Mutations in a nanobody designed against YgiN

The target was the quinol monooxygenase YgiN from Seleniivibrio.

Target sequence: MFIIHVKATLKEGYAEKFLNGLLNVRPDVLKEDGCREYTITILGDQVFCFEIWESDAHLDAHMKQPYMVEFFEKSKDWHEKDIEIKKYEVAQ

Starting nanobody, numbered sequentially: QLQLVESGGGLVQAGGSLRLSCTASGSIFDAGWFRQGPGKEREFVAYISLGGADTYYADSVKGRFTISRDNAKNTLYLQMNSLKSEDTAVYYCAARRIGGPEFSVWGKGTRVTVSS

All structures and binding outcomes here were computed, and none was measured in an assay.

The first mutant combined G51M and G99P. Neither glycine had assignable contacts, as the starting design had no reliable placement. Predicted affinity increased, and both mutations were kept. Met51 lay against target Phe2, Asp56, Leu59, Asp60 and Lys87, its backbone hydrogen-bonded to Asp60, while Pro99 met target Phe72. Added nonpolar contact and a stiffer loop may both have helped.

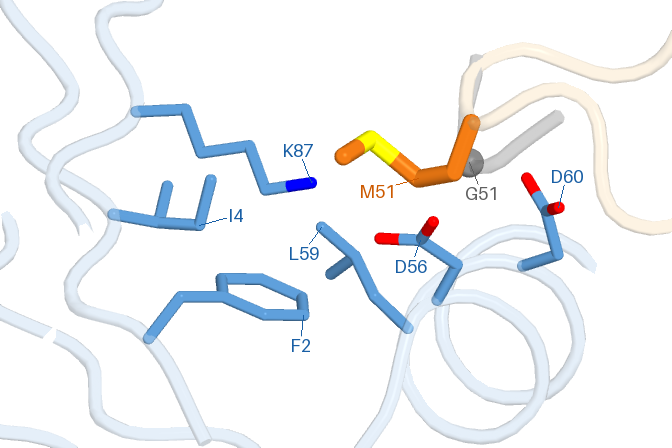
G51M near target Phe2, Leu59 and Asp60, with the old residue gray, the new orange and target residues blue. Here and below, any dashes link polar atoms that lie close in one sampled model; a bond that most other predictions lack is treated as absent in the text.

S27R and D54N replaced a serine that grazed target Ile83, Glu84 and Ile85 and an aspartate that paired with target Lys64, close to the like-charged Asp60. The mutant was far inferior by the score and could not be placed reliably. Arginine's bulk or the lost salt bridge may have outweighed any relief of repulsion.

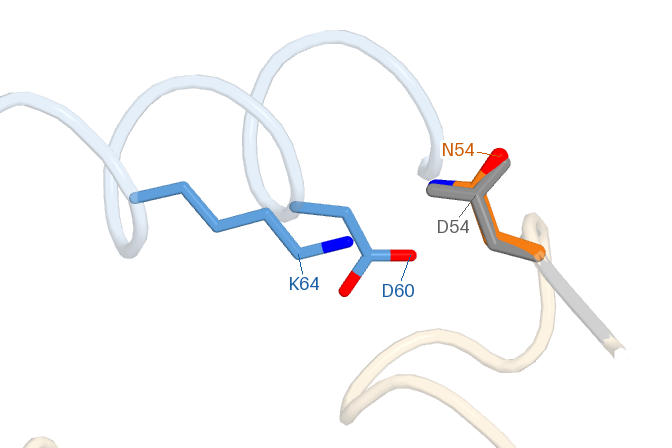
D54N overlaid on the earlier pose, near target Asp60 and Lys64.

M51L and I98W altered the methionine in the patch around target Phe2 and an isoleucine touching target Phe72 and Lys76. Predicted affinity decreased sharply, with no dependable pose. Branched leucine may have fitted poorly, or tryptophan may have been too large.

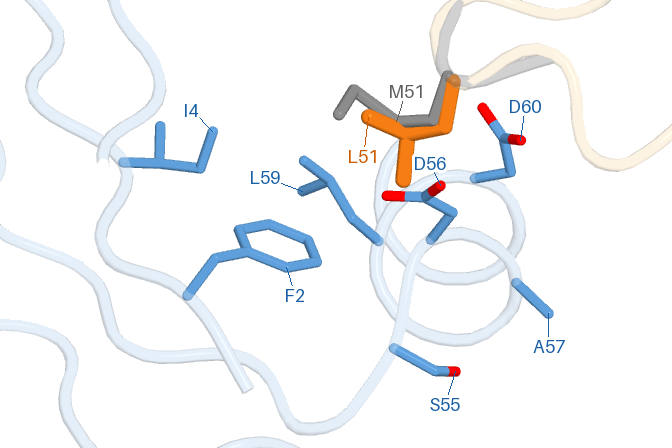
M51L overlaid on the earlier pose, near target Phe2, Leu59 and Asp60.

Next came D30Y and S49K. Binder Asp30 had only brushed target Lys64, whereas Ser49 had hydrogen-bonded to target Asp60. This mutant was far less likely to bind, by the model, and its placement was uncertain. Although lysine complements aspartate in charge, either larger side chain could have crowded the site.

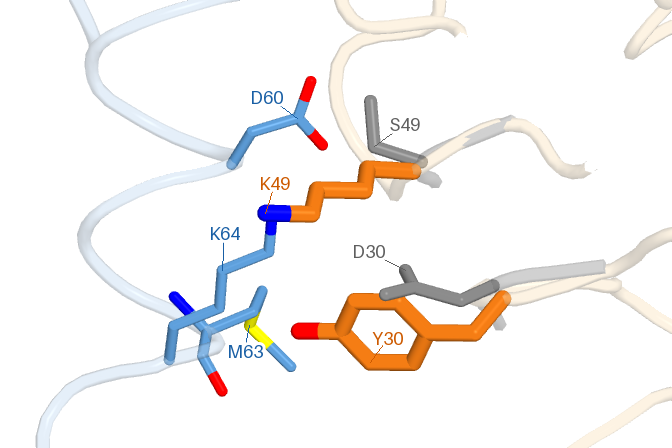
S49K and D30Y overlaid on the earlier pose, near target Asp60, Met63 and Lys64.

I98Y alone replaced the isoleucine against target Phe72 and Lys76. The mutant was predicted to bind more tightly and became the best design so far. Tyr98 contacted target Lys76, His79 and Ile83, suggesting that its ring reached surface the isoleucine could not.

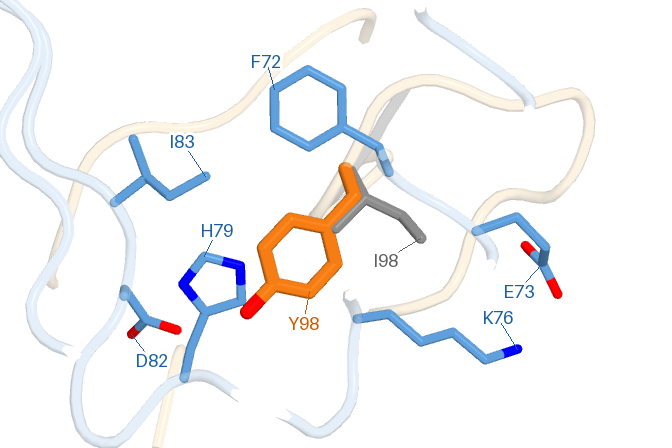
I98Y among target Phe72, Lys76, His79 and Ile83.

Y47F and S49I removed hydroxyls from residues that had hydrogen-bonded to target Lys64 and Asp60, respectively. The pair was predicted to diminish binding greatly, and no convincing complex emerged. These charged target residues probably needed polar partners.

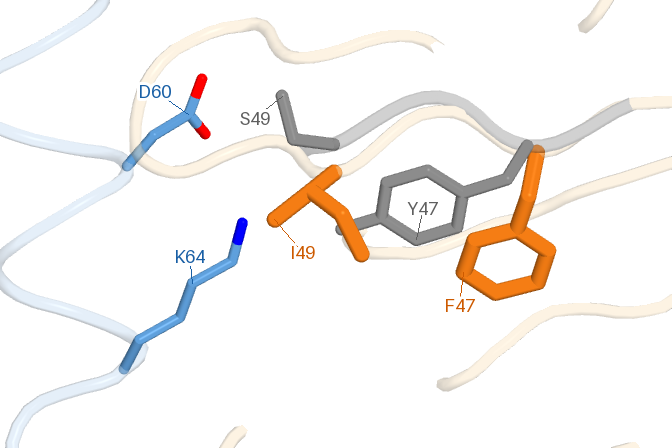
S49I and Y47F overlaid on the earlier pose, near target Asp60 and Lys64.

S49N and Y98F changed the serine bonded to target Asp60 and the tyrosine against target Lys76, His79 and Ile83. Predicted affinity decreased steeply. With no trustworthy pose, contacts could not show which mutation was responsible.

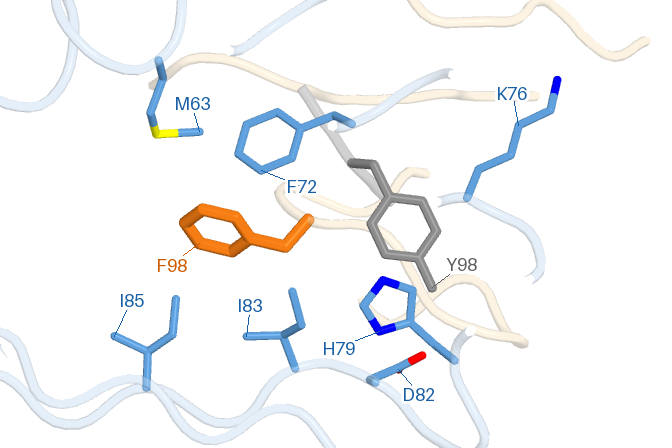
Y98F among target Phe72, Lys76, His79 and Ile83.

G100Y put a ring where glycine had skimmed target Val69. The mutant was predicted to bind far more weakly. Tyr100 reached target Phe72 and Lys76, and binder Arg97 pressed against target Asp82, but the pose shifted. Binder Tyr47 and Leu50 lost hydrogen bonds to target Lys64 and Asp60, and Ser49 lost its packing there. The gains apparently did not repay these losses.

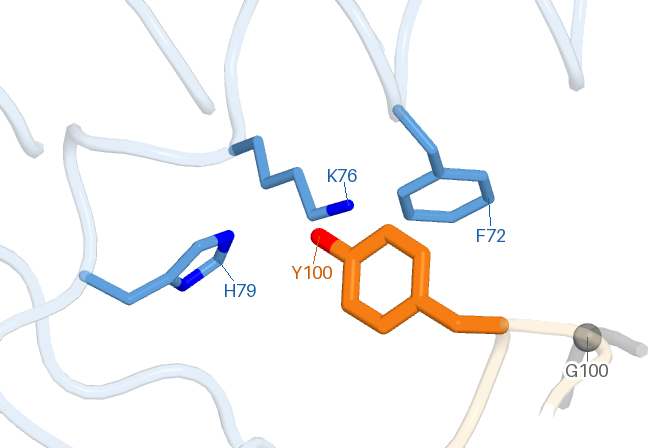
G100Y near target Phe72, Lys76 and His79, with the old binder overlaid on the new pose.

S27K replaced a serine that by then hydrogen-bonded to the backbone of target Ile85. The result was inferior by the score. Lys27 rested on Ile85 without that bond, and binder Leu50 lost contact with target Met63. A short hydroxyl side chain probably suited this strand better.

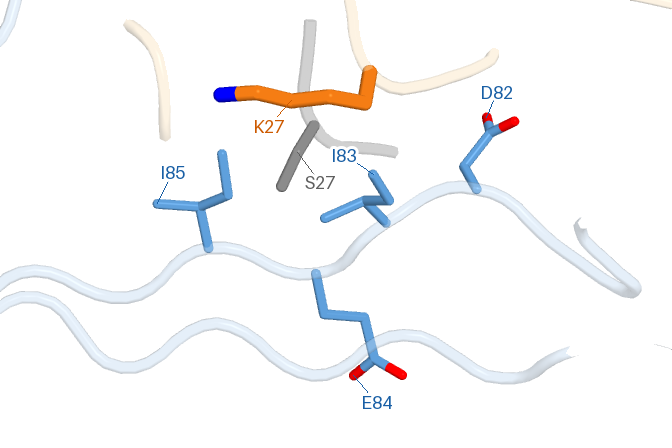
S27K beside target Ile83, Glu84 and Ile85.

S49N was then tried alone at the serine bonded to target Asp60. Binding became far less likely, by the model, with no credible pose. This mutation could thus explain the earlier result with Y98F, and even a modestly larger polar residue seemed not to fit.

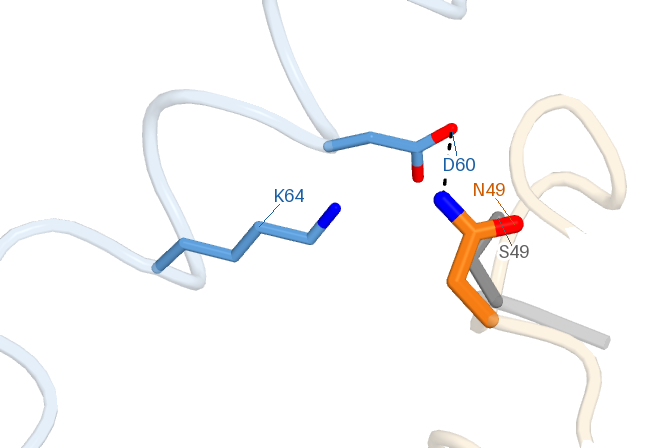
S49N near target Asp60 and Lys64.

F29M came with A53Y. Phe29 had touched target Met63 and Ile85, while Ala53 had touched target Ala57 and bonded through its backbone to Asp60. Predicted affinity decreased greatly. In a different pose, Met29 only grazed target Ile85, and Tyr53 lay along target His79 to Asp82, hydrogen-bonding at both ends. Lost aromatic packing or crowding at position 53 may have displaced the binder.

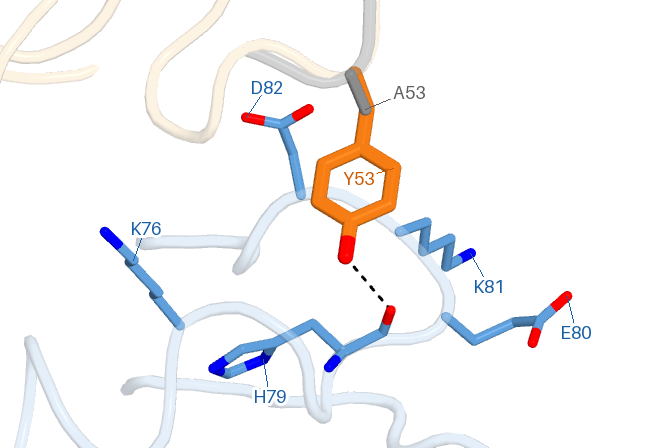
A53Y near target His79 to Asp82, with the old binder overlaid on the new pose.

R97H and Y98F changed an arginine salt-bridged to target Asp82 and the tyrosine against target Lys76, His79 and Ile83. The mutant was predicted to bind more weakly. Phe98 retained those contacts, His97 hydrogen-bonded to Asp82, and binder Leu50 parted from target Met63. Losing the charge pair was a plausible cause, though it was not isolated.

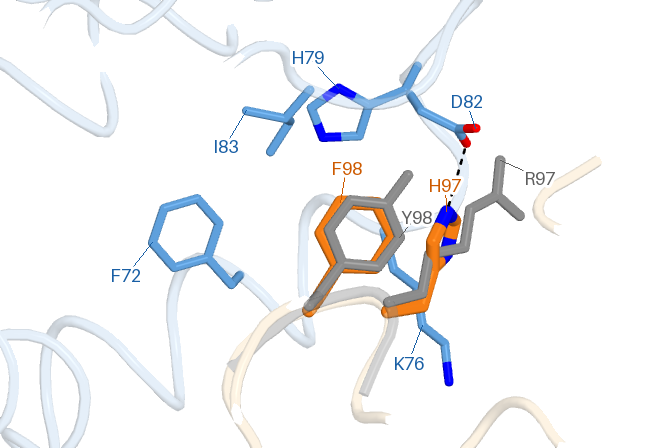
Y98F and R97H near target Lys76, His79, Asp82 and Ile83.

D30A removed a negative charge close to target Asp60. It was predicted to diminish binding. Ala30 made no consistent contact, and binder Tyr47 lost its hydrogen bond to target Lys64. Despite the repulsion, the aspartate may have helped to position that lysine.

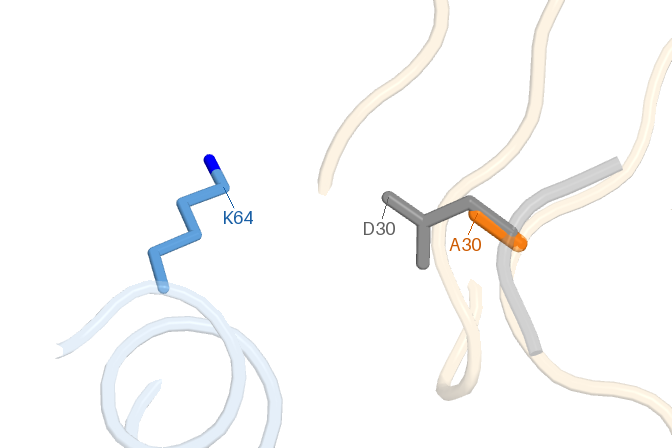
D30A near target Lys64.

M51G and P99A trimmed the residues covering the target's Phe2 patch and Phe72. The mutant was far inferior by the score. Ala99 still touched Phe72, but Gly51 kept only its backbone bond to target Asp60. Binder Tyr98 gained a hydrogen bond to target Ser75, while binder Tyr47, Ser49 and Leu50 lost interactions at target Lys64 and Asp60. The missing methionine seemed the likelier cause, although alanine may have contributed.

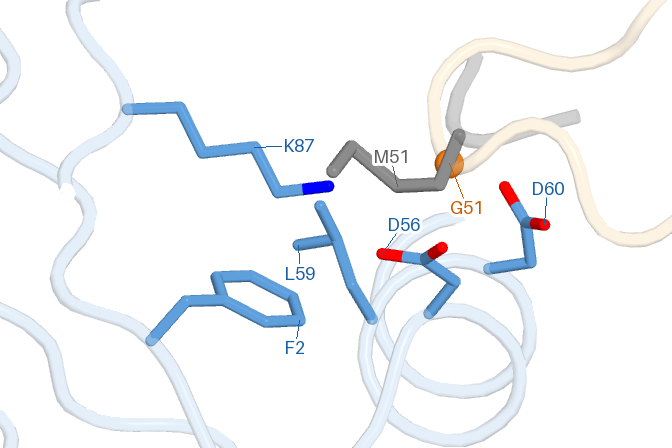
M51G near target Phe2, Leu59 and Asp60.

S27T and P99M replaced the serine bonded to target Ile85 and the proline on target Phe72. Predicted affinity decreased sharply, leaving the placement unresolved. Either threonine's extra methyl or the loss of proline's rigidity could have disturbed the fit.

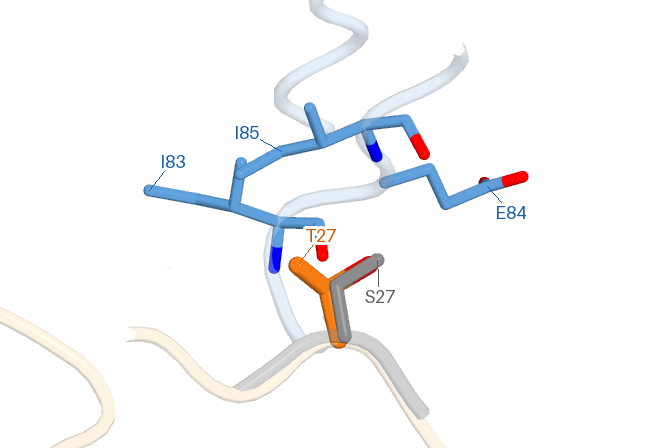
S27T overlaid on the earlier pose, beside target Ile83, Glu84 and Ile85.

S27W and R97Y put aromatic rings in place of the partners of target Ile85 and Asp82. The mutant was predicted to bind much more weakly. Trp27 leaned on Ile85 without a backbone bond, and Tyr97 touched and hydrogen-bonded to Asp82. Binder Tyr47 and Leu50 lost their holds on target Lys64 and Met63. Bulk was apparently a poor substitute for the original polar pairings.

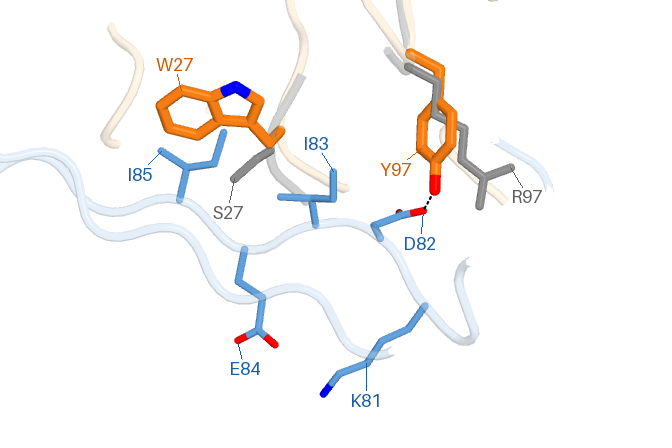
S27W and R97Y along target Lys81 to Ile85.

Y98D and P99I altered the tyrosine against target Lys76, His79 and Ile83 and the proline on target Phe72. The mutant was far less likely to bind, by the model, and lacked a reliable pose. Aspartate may have been repelled by target Asp82, or the loop may have lost packing and shape.

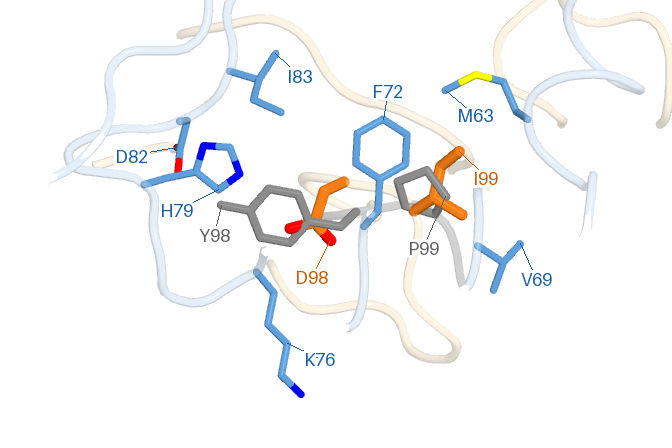
P99I and Y98D near target Phe72, Lys76, His79 and Asp82.

S27T was paired with R96K. Ser27 had bonded to the backbone of target Ile85, while Arg96 had no persistent target contact. The pair was predicted to boost binding and was carried forward. Thr27 hydrogen-bonded to the backbone of target Ile83 and rested against Ile85, and binder Asp30 gained a salt bridge to target Lys64. Threonine's hydroxyl and methyl plausibly suited the strand, though Lys96, still without a regular contact, could have acted indirectly. This also cast suspicion on P99M in the earlier pairing.

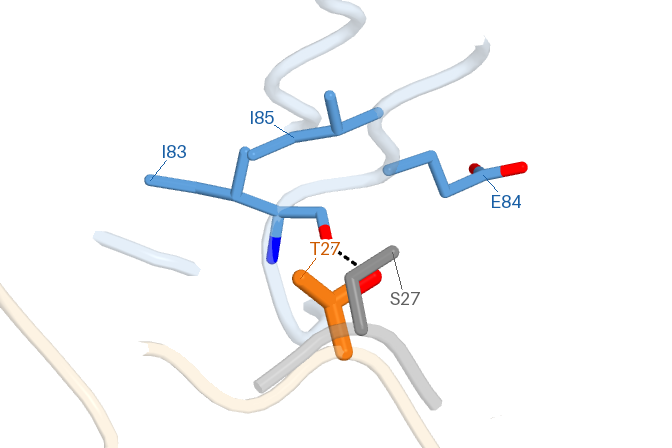
S27T beside target Ile83, Glu84 and Ile85.

Y98I restored isoleucine where tyrosine now touched target Phe72, Lys76, His79 and Ile83. Predicted affinity was about unchanged, and Tyr98 stayed. Ile98 reached only Phe72 and Lys76, so the contacts did not explain why tyrosine's earlier advantage had faded.

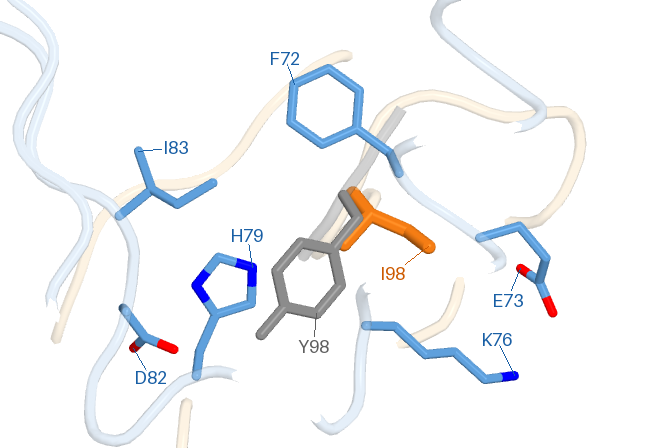
Y98I among target Phe72, Lys76, His79 and Ile83.

The best design overall carried S27T, G51M, R96K, I98Y and G99P. It was far superior to the start by the score, with a confidently predicted interface.

Final sequence: QLQLVESGGGLVQAGGSLRLSCTASGTIFDAGWFRQGPGKEREFVAYISLMGADTYYADSVKGRFTISRDNAKNTLYLQMNSLKSEDTAVYYCAAKRYPGPEFSVWGKGTRVTVSS

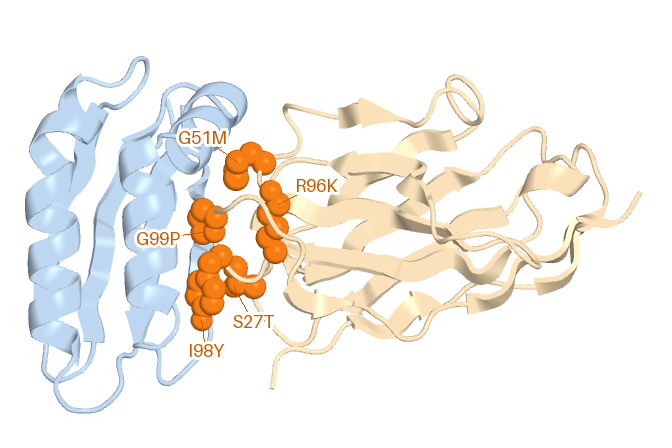
The final complex, with the target pale blue, the binder pale orange and side chains that differ from the start as orange spheres.

The predictions favored a close fit around target Asp60, with a small hydroxyl side chain at binder position 49 and backbone hydrogen bonds from Leu50, Met51 and Ala53. The preferred nonpolar contacts were flexible Met51 on target Phe2 and Leu59, aromatic Phe29 on target Met63 and Ile85, and Pro99 on target Phe72, beside either tyrosine or isoleucine at 98. The preferred polar partners were a short hydroxyl residue at 27 for the target backbone near Ile85, aspartate at 30 for target Lys64 and arginine at 97 for target Asp82. Several of these preferences rested only on paired mutations. The predictions disfavored enlarging Ser49 or Gly100, long or bulky residues at 27, and new contacts gained at the expense of those around target Asp60 and Lys64.